# Substitutions in a nanobody directed at a DUF5666 domain-containing protein

The nanobody covers a surface of β-strands and adjoining loops on its target, a DUF5666 domain-containing protein from Bacteroidota. Small hydrophobic side chains on the strands lie among lysines and aspartates, and the glycine-containing loops present exposed backbone. Every structure and binding outcome described here comes from computational prediction, not from measurement.

Target sequence: MKKYLILLVVALFFTAAKAFDKGEWTGFISDDKCGAKGNNKGHAACAKDCVKKGAKIVFVSGGKVYAIKDTKKAENFVGEEVTVSGSITDGVLEITKLVKKSE

Starting nanobody sequence: QLQLQESGPGLVKPSETLSLTCTVSGGSSSLHGDYWSWIRQPPGKGLEWIGHILGSVVTNYNPSLENRVTISVDTSKNQFSLKLSSVTAADTAVYYCARSRLGGGDPGDFDYRGQGTLVTVSS

Modelled complex:
Amino acid sequence: MKKYLILLVVALFFTAAKAFDKGEWTGFISDDKCGAKGNNKGHAACAKDCVKKGAKIVFVSGGKVYAIKDTKKAENFVGEEVTVSGSITDGVLEITKLVKKSE
Amino acid sequence: QLQLQESGPGLVKPSETLSLTCTVSGGSSSLHGDYWSWIRQPPGKGLEWIGHILGSVVTNYNPSLENRVTISVDTSKNQFSLKLSSVTAADTAVYYCARSRLGGGDPGDFDYRGQGTLVTVSS
Repeated sequence: MKKYLILLVVALFFTAAKAFDKGEWTGFISDDKCGAKGNNKGHAACAKDCVKKGAKIVFVSGGKVYAIKDTKKAENFVGEEVTVSGSITDGVLEITKLVKKSE
Repeated sequence: QLQLQESGPGLVKPSETLSLTCTVSGGSSSLHGDYWSWIRQPPGKGLEWIGHILGSVVTNYNPSLENRVTISVDTSKNQFSLKLSSVTAADTAVYYCARSRLGGGDPGDFDYRGQGTLVTVSS
């Protein structure tokens, strides 16, 4: 009885590894100054201008603003609506695939 | 309804580090996706933005304070924290944690704010 309880506690600790959100999201590539307002094409020029002036590139989806771990895949899509595949860990999006949302 | 509560020592000695924590409750299960800010109000003065964090890594600080400020997030506790190093009497203020959907640092953009905690710097 006590041996099985100890094993269950250890197994629970090992299965409680860090959580992550793997998935697919649709949203906008924008800037960290516009924040949640960078959620439409009307803000695209502002987003591009802010990024040229040093603002950080972010992903805006579902009313939330996500930092991007490596912006290389996103940098040519500022102001555009995209579908991203990847993971979100601790509020940071890691992009594995990015596709411009079709018209 | 989202609630923010500041906690930490109310008295800090000069040259030491002021350390505060904001506990967020009553909202979504995650702090991520919003701007989590610290602001302060010295006695008899207006509100001063200290800085914010977006996610776990993107920080922006008031240029006047940036060499002394660190803001961090502990997602497992739904908390974010302020550390302000090398404090002087000028750092005596009521400190507030706040949330914004916008990254401009304008206090008018905060949609939730804590009750505030007085921190006195005294030798």

Residues are numbered sequentially along each chain, not by an antibody scheme. In the starting model, CDR1 meets target Lys64, Val65 and the loops around Asp32 and Asp90. CDR2 reaches target Asp32, Lys56, Val65, Asp90 and Val92, while CDR3 follows the target loop from Lys33 to Lys37. Each design is made from, and compared with, the baseline, meaning the best design up to that point.

## Design 1: leucine 54 to phenylalanine

Changing leucine 54 to phenylalanine in CDR2 is computed to be unfavorable. Leu54 rests against target Val65, whereas the variant cannot be placed reliably on the target. A rigid aromatic ring may be too bulky for this spot.

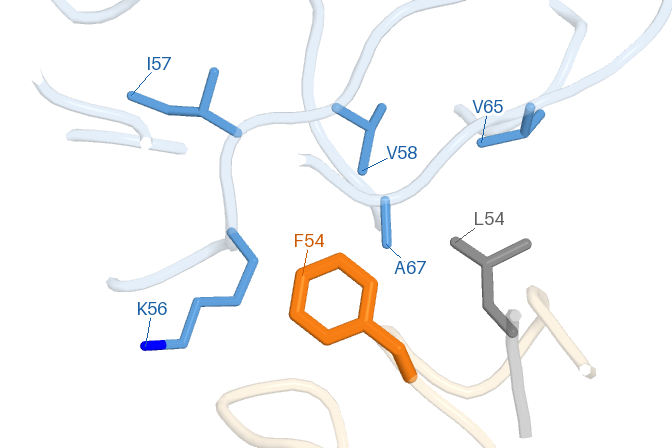
Leucine 54 to phenylalanine, with the old side chain in gray, the new one in orange and target residues, including Lys56, Val65 and Ala67, in blue. Throughout, dashed lines are the polar contacts of just the one model drawn; the text counts only contacts that most of the models share.

## Design 2: arginine 101 to threonine

In CDR3, arginine 101 to threonine is predicted to be tolerated, with no gain, so the baseline stands. Threonine keeps the backbone hydrogen bond with target Ala36 but loses arginine's bond to the backbone of target Gly63. Elsewhere, binder Asn60 gains a hydrogen bond to target Lys56, and binder His32 loses its bond to target Gly91.

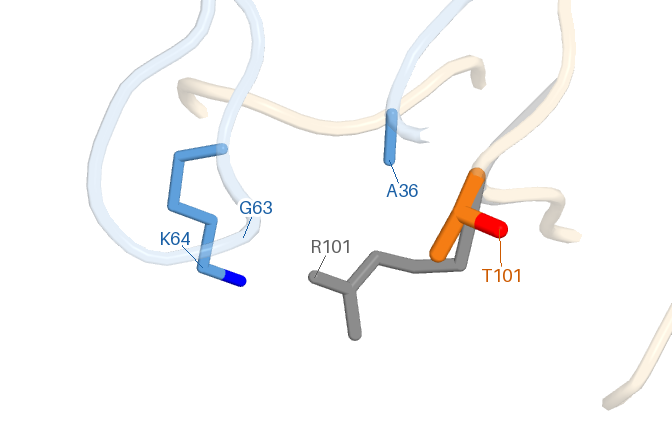
Arginine 101 to threonine beside target Ala36, Gly63 and Lys64.

## Design 3: glycine 33 to glutamine

Predicted binding is weaker on changing glycine 33 to glutamine in CDR1. Gly33 forms a backbone-to-backbone hydrogen bond with target Val65, and the variant has no dependable binding mode. Glycine's small size and flexibility may suit this close approach to the strand.

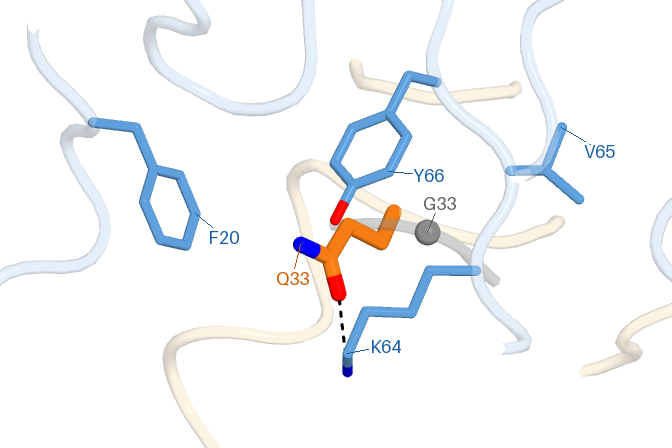
Glycine 33 to glutamine near target Lys64, Val65 and Tyr66.

## Design 4: histidine 32 to arginine and threonine 59 to aspartate

Together, histidine 32 to arginine and threonine 59 to aspartate are expected to reduce affinity. His32 in CDR1 lies against target Asp90 and Gly91 and hydrogen bonds to their backbone, while the backbone of Thr59 in CDR2 bonds to target Lys56. The variant's placement is uncertain, and neither substitution can be singled out.

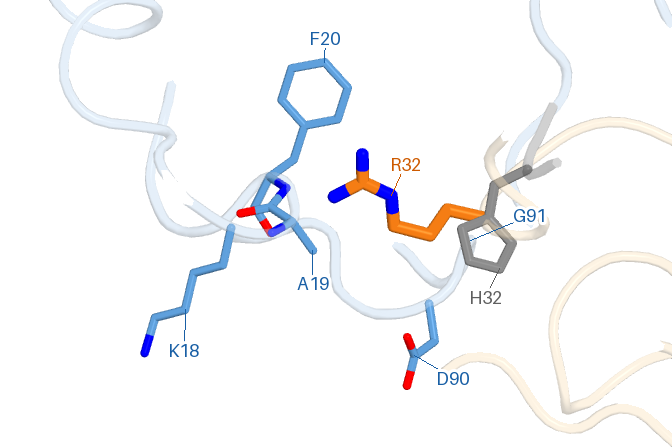
Histidine 32 to arginine near target Phe20, Asp90 and Gly91.

## Design 5: arginine 101 to glutamate

Substituting arginine 101 to glutamate is predicted to be damaging. Arg101 hydrogen bonds with the backbone of target Ala36 and Gly63, but the glutamate model is too uncertain to show what becomes of these contacts. A carboxylate cannot donate hydrogen bonds and may sit poorly near backbone carbonyls.

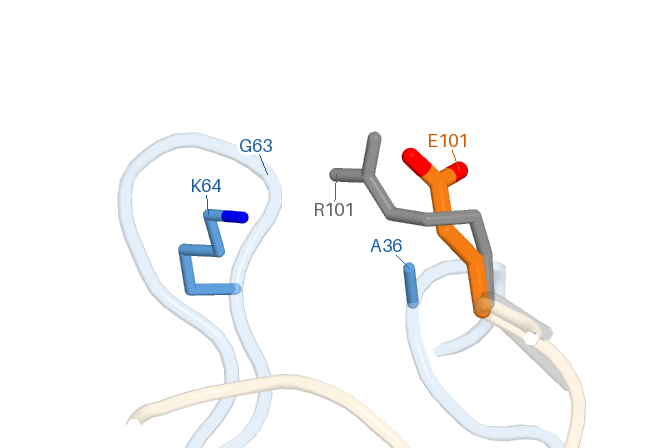
Arginine 101 to glutamate beside target Ala36, Gly63 and Lys64.

## Design 6: glycine 33 to asparagine and arginine 101 to serine

Pairing glycine 33 to asparagine with arginine 101 to serine is computed to be unfavorable. The original residues make backbone hydrogen bonds with target Val65 and Ala36, respectively, and no reliable complex emerges after the change. The result fits a preference for glycine at binder position 33, although serine may also contribute.

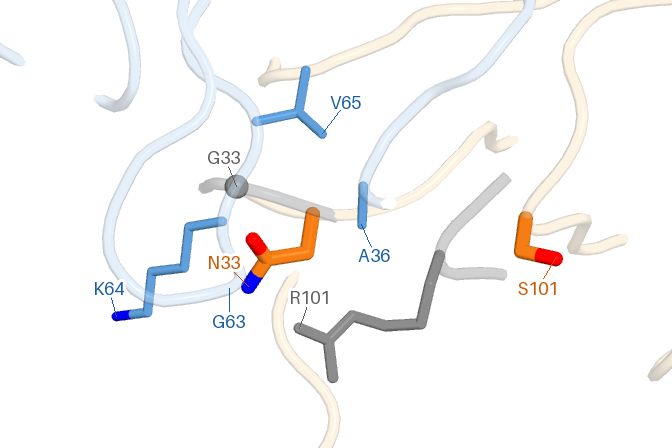
Arginine 101 to serine and glycine 33 to asparagine, with target Ala36, Gly63, Lys64 and Val65.

## Design 7: glycine 33 to tryptophan and serine 56 to histidine

With glycine 33 to tryptophan and serine 56 to histidine, predicted binding is weaker. Rings replace small residues that hydrogen bond to target backbone, Gly33 at target Val65 and Ser56 of CDR2 at target Asp90. Crowding is plausible at either site, but the model gives no trustworthy new contacts.

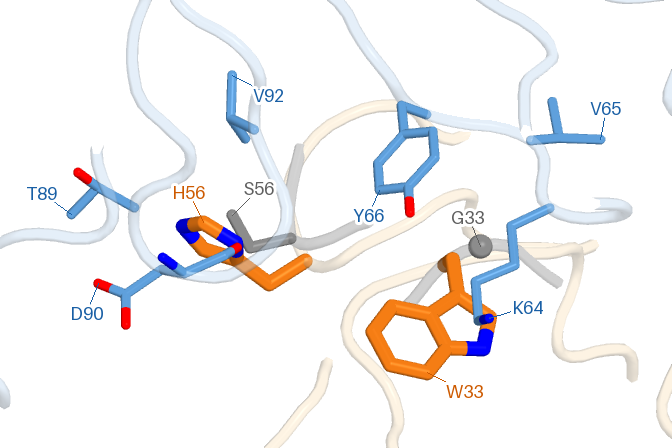
Serine 56 to histidine and glycine 33 to tryptophan, with target Val65, Tyr66, Asp90 and Val92.

## Design 8: glycine 33 to isoleucine and valine 57 to aspartate

The combination of glycine 33 to isoleucine and valine 57 to aspartate is predicted to be damaging. Isoleucine adds a branched side chain beside target Val65, and aspartate puts a charge where Val57 of CDR2 touches hydrophobic target Val92. Either could be costly, and the variant's orientation is unresolved. The starting nanobody remains the baseline.

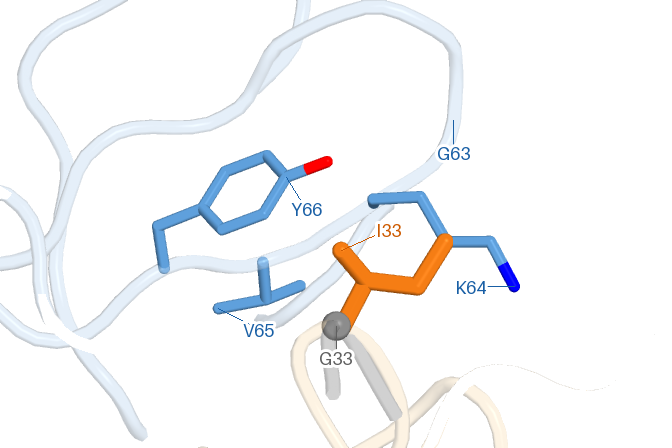
Glycine 33 to isoleucine, laid onto the baseline's pose, near target Lys64, Val65 and Tyr66.

## Design 9: histidine 32 to serine

Changing histidine 32 to serine is expected to enhance affinity, and this design becomes the baseline. Serine keeps a hydrogen bond to the backbone of target Gly91 but gives up histidine's packing and its bond to target Asp90. Binder framework residue Thr75 now touches that aspartate, while binder Thr59 loses its bond to target Lys56. A smaller polar residue may let the nanobody settle more comfortably against this loop.

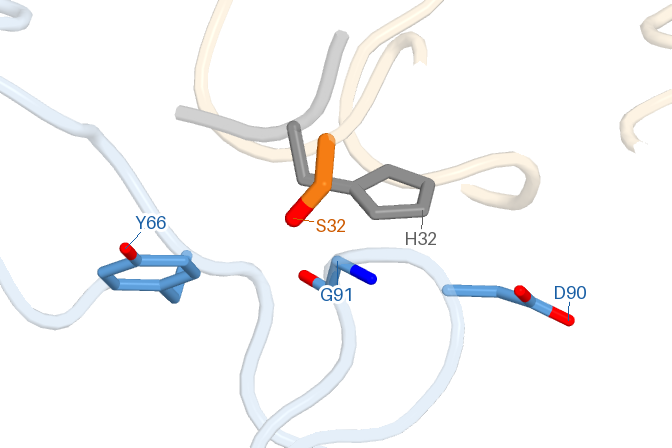
Histidine 32 to serine beside target Tyr66, Asp90 and Gly91.

## Design 10: arginine 101 to glutamine

On the Ser32 baseline, arginine 101 to glutamine is computed to be unfavorable. The backbone bond with target Ala36 persists, while the bond to target Gly63 and a like-charge approach to target Lys64 disappear. These contacts do not explain the result, since threonine loses the same bond without penalty.

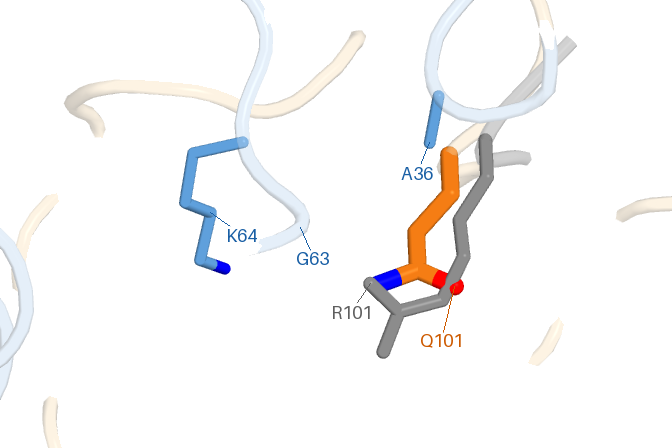
Arginine 101 to glutamine beside target Ala36, Gly63 and Lys64.

## Design 11: arginine 101 to glutamate, with Ser32 present

Predicted binding is much weaker when arginine 101 to glutamate is applied to this baseline. Arginine bonds with target Ala36 and Gly63, whereas the variant again lacks a credible bound arrangement. An acid might seem a good partner for nearby target Lys64, but glutamate is disfavored in both backgrounds.

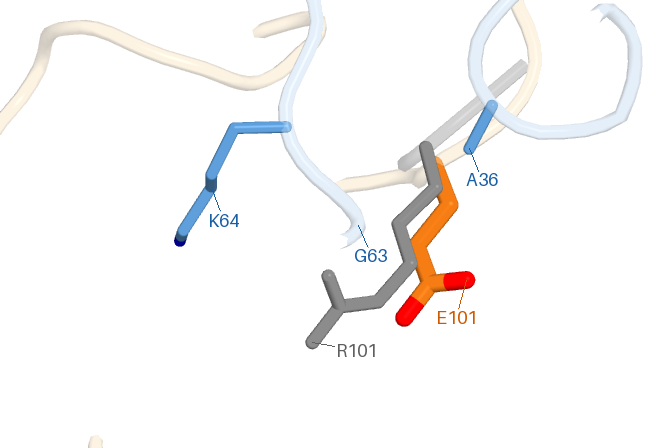
Arginine 101 to glutamate, laid onto the baseline's pose, with target Ala36, Gly63 and Lys64.

## Design 12: valine 58 to isoleucine

In CDR2, valine 58 to isoleucine is predicted to be highly advantageous and is carried forward. The binder's valine lies against target Lys56, and isoleucine keeps that contact while also reaching target Ala67. The added methylene probably fills space over the strand while preserving the β-branched shape.

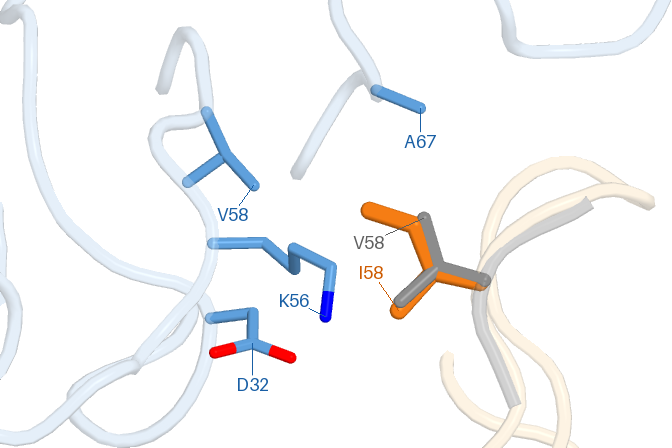
Binder valine 58 to isoleucine among target Asp32, Lys56, Val58 and Ala67.

## Design 13: glycine 33 to tyrosine and leucine 102 to tyrosine

Combining glycine 33 to tyrosine with leucine 102 to tyrosine is expected to reduce affinity sharply. Tyr33 lies against target Lys64 and Tyr66, and the backbone bond with target Val65 passes to binder Asp34, which loses its salt bridge to Lys64. Binder Ser32 and Thr75 release target Gly91 and Asp90. In CDR3, Tyr102 adds target Ala36 to leucine's contact with target Lys37. The pattern suggests a displaced CDR1, though the substitutions are not tested separately.

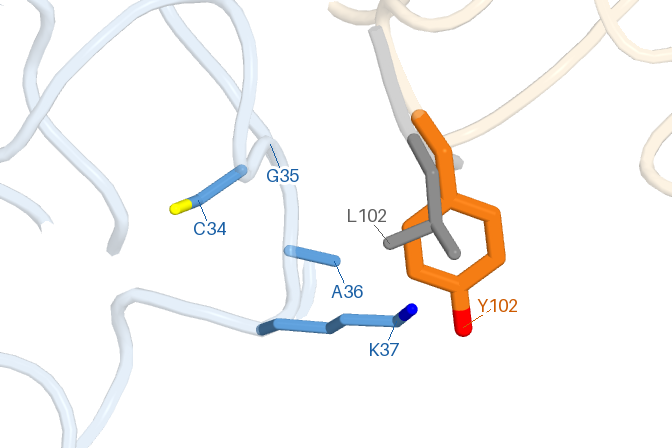
Leucine 102 to tyrosine along target Cys34, Gly35, Ala36 and Lys37.

## Design 14: leucine 102 to threonine

Predicted binding is stronger with leucine 102 to threonine, which joins the baseline. Threonine retains the contact with target Lys37 and also touches target Cys34, while binder Arg101 comes to rest against target Ala36. A compact side chain may allow CDR3 to follow this loop more closely.

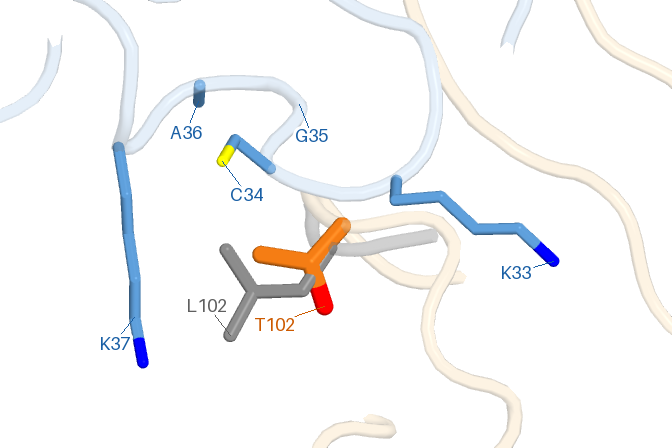
Leucine 102 to threonine along the target loop from Lys33 to Lys37.

## Design 15: aspartate 34 to tyrosine and valine 57 to leucine

Jointly, aspartate 34 to tyrosine and valine 57 to leucine are computed to be favorable, and both are retained. In CDR1, Tyr34 trades aspartate's salt bridge with target Lys64 for packing against that lysine. Leu57 keeps valine's contact with target Val92 and extends to target Ala67.

Binder Ser56 now bonds to the backbone of target Asp90 through its own backbone instead of its side chain, and binder Thr75 gains a hydrogen bond to the same aspartate. Binder Arg99 and Arg101 no longer sit close to the like charge of target Lys64. Broader packing and less repulsion may outweigh the lost salt bridge, but the credit cannot be divided.

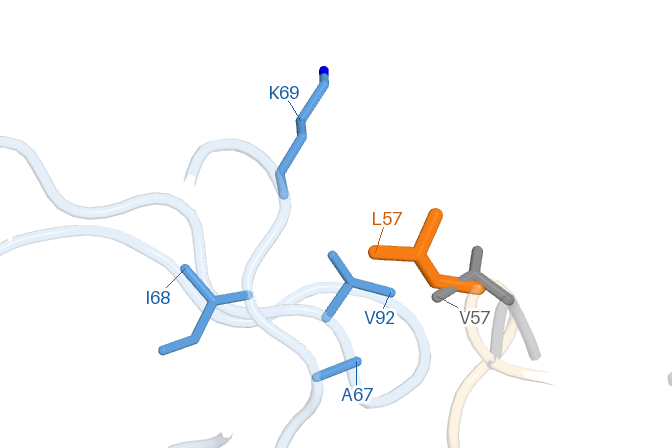
Valine 57 to leucine near target Ala67, Ile68, Lys69 and Val92.

## Design 16: threonine 102 to glutamine

Changing threonine 102 to glutamine leaves predicted binding about the same, so threonine stays. Both residues lean on target Lys37, and threonine's earlier contact with target Cys34 is absent from the current baseline. Binder Tyr35 gains packing against target Asp32, without evident benefit.

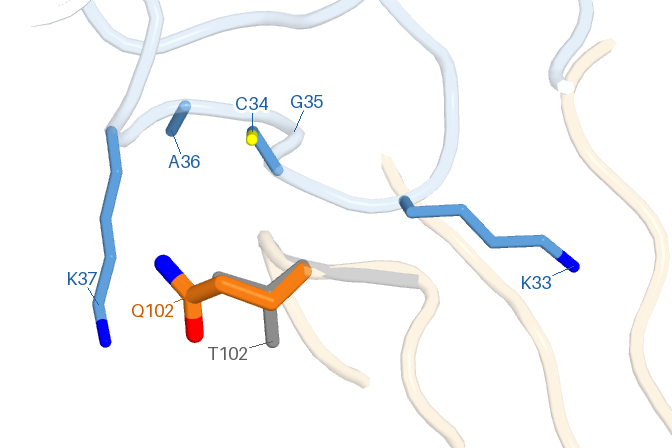
Threonine 102 to glutamine along the target loop from Lys33 to Lys37.

## Design 17: tyrosine 35 to histidine and asparagine 60 to aspartate

Together, tyrosine 35 to histidine and asparagine 60 to aspartate are predicted to be severely damaging. In CDR1, His35 keeps tyrosine's contacts with target Val65 and the backbone of target Asp32 and adds a bond to that aspartate's side chain, but no longer touches target Gly35. In CDR2, asparagine's hydrogen bond to target Asp32 gives way to a close approach of negative charges, although Asp60 forms a salt bridge with target Lys33.

Binder His52 and Gly103 also gain hydrogen bonds with target Asp32, and binder Asp109 pairs with target Lys37. Repulsion, lost packing or both may outweigh all these new polar contacts.

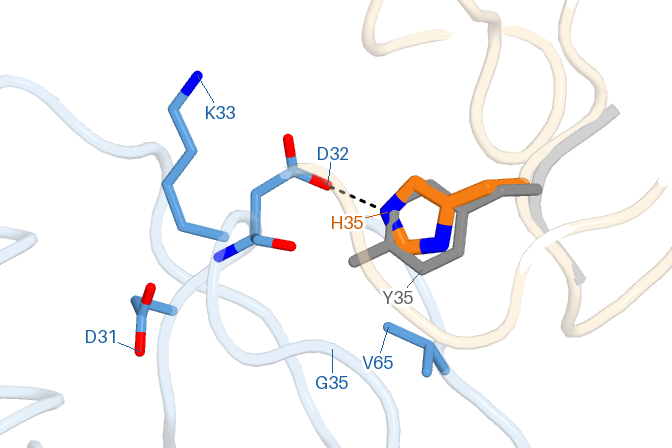
Tyrosine 35 to histidine near target Asp32, Gly35 and Val65.

## Design 18: tyrosine 35 to phenylalanine

Substituting tyrosine 35 to phenylalanine is predicted to be tolerated, and the baseline is unchanged. The ring loses its hydrogen bond to the backbone of target Asp32 but rests against that residue, and still covers target Gly35 and Val65. Binder Leu54 gains contact with target Ala67, and binder Gly103 gains a backbone bond with target Asp32. The hydroxyl therefore appears dispensable.

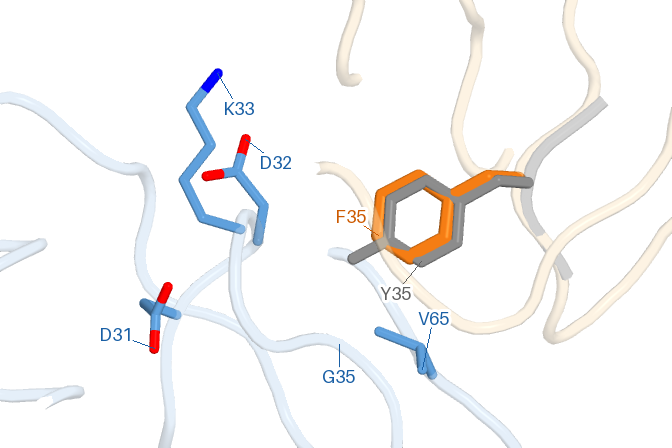
Tyrosine 35 to phenylalanine near target Asp32, Gly35 and Val65.

## Design 19: arginine 101 to threonine, with Thr102 present

On this baseline, arginine 101 to threonine is again computed to be roughly neutral and is not adopted. Threonine loses arginine's packing against target Ala36 but preserves the backbone hydrogen bond with it, suggesting that neither length nor positive charge is essential here.

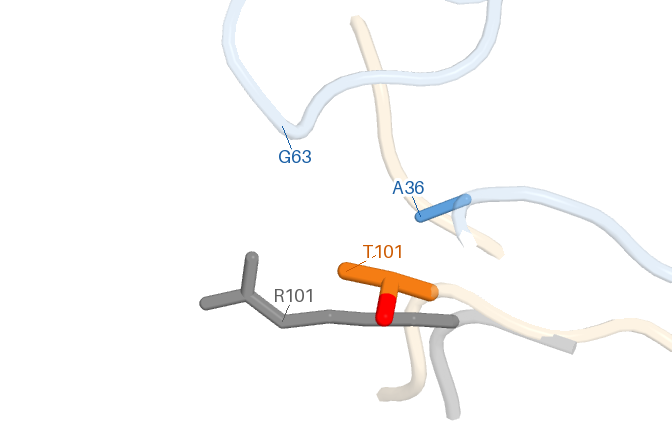
Arginine 101 to threonine beside target Ala36 and Gly63.

## The resulting nanobody and the target's preferences

Design 15 is the best overall, with much stronger predicted binding than the starting nanobody. It carries histidine 32 to serine, aspartate 34 to tyrosine, valine 57 to leucine, valine 58 to isoleucine and leucine 102 to threonine, and its interface is modelled with confidence.

Final nanobody sequence: QLQLQESGPGLVKPSETLSLTCTVSGGSSSLSGYYWSWIRQPPGKGLEWIGHILGSLITNYNPSLENRVTISVDTSKNQFSLKLSSVTAADTAVYYCARSRTGGGDPGDFDYRGQGTLVTVSS

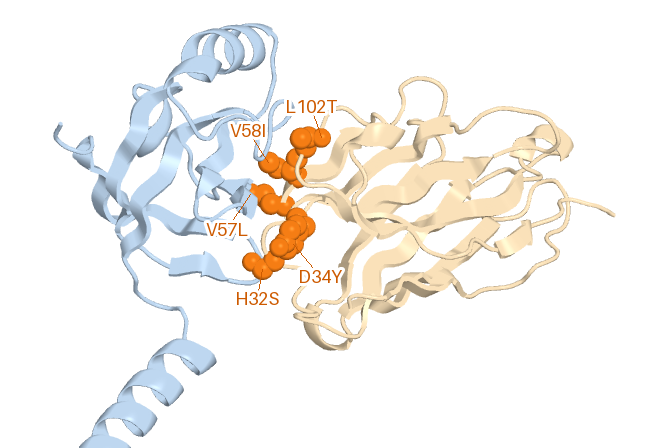
The whole final complex, with the target in pale blue, the nanobody in pale orange and side chains that differ from the start as orange spheres.

The predictions favor aliphatic CDR2 side chains over target Lys56, Val65, Ala67 and Val92. Binder Ile58 has the clearest support, alongside Leu54 and Leu57. In CDR1, they favor a small polar residue at position 32, glycine at 33 for backbone pairing with target Val65, and tyrosine or phenylalanine at 35. Binder Tyr34 against target Lys64 is supported only in combination with Leu57.

Around this core, the preferred models hold target Asp90 with binder Ser56 and Thr75, and target Asp32 with the neutral amide of binder Asn60. CDR3 engages largely through backbone bonds at positions 101 and 103, with arginine or threonine at 101 and threonine or glutamine at 102.

The predictions disfavor phenylalanine at binder position 54, glutamate or glutamine at 101, and every tested design that replaces Gly33. With less certainty, because each comes paired with another substitution, they also argue against aspartate at binder position 57, over the hydrophobic patch, or at 60, beside target Asp32.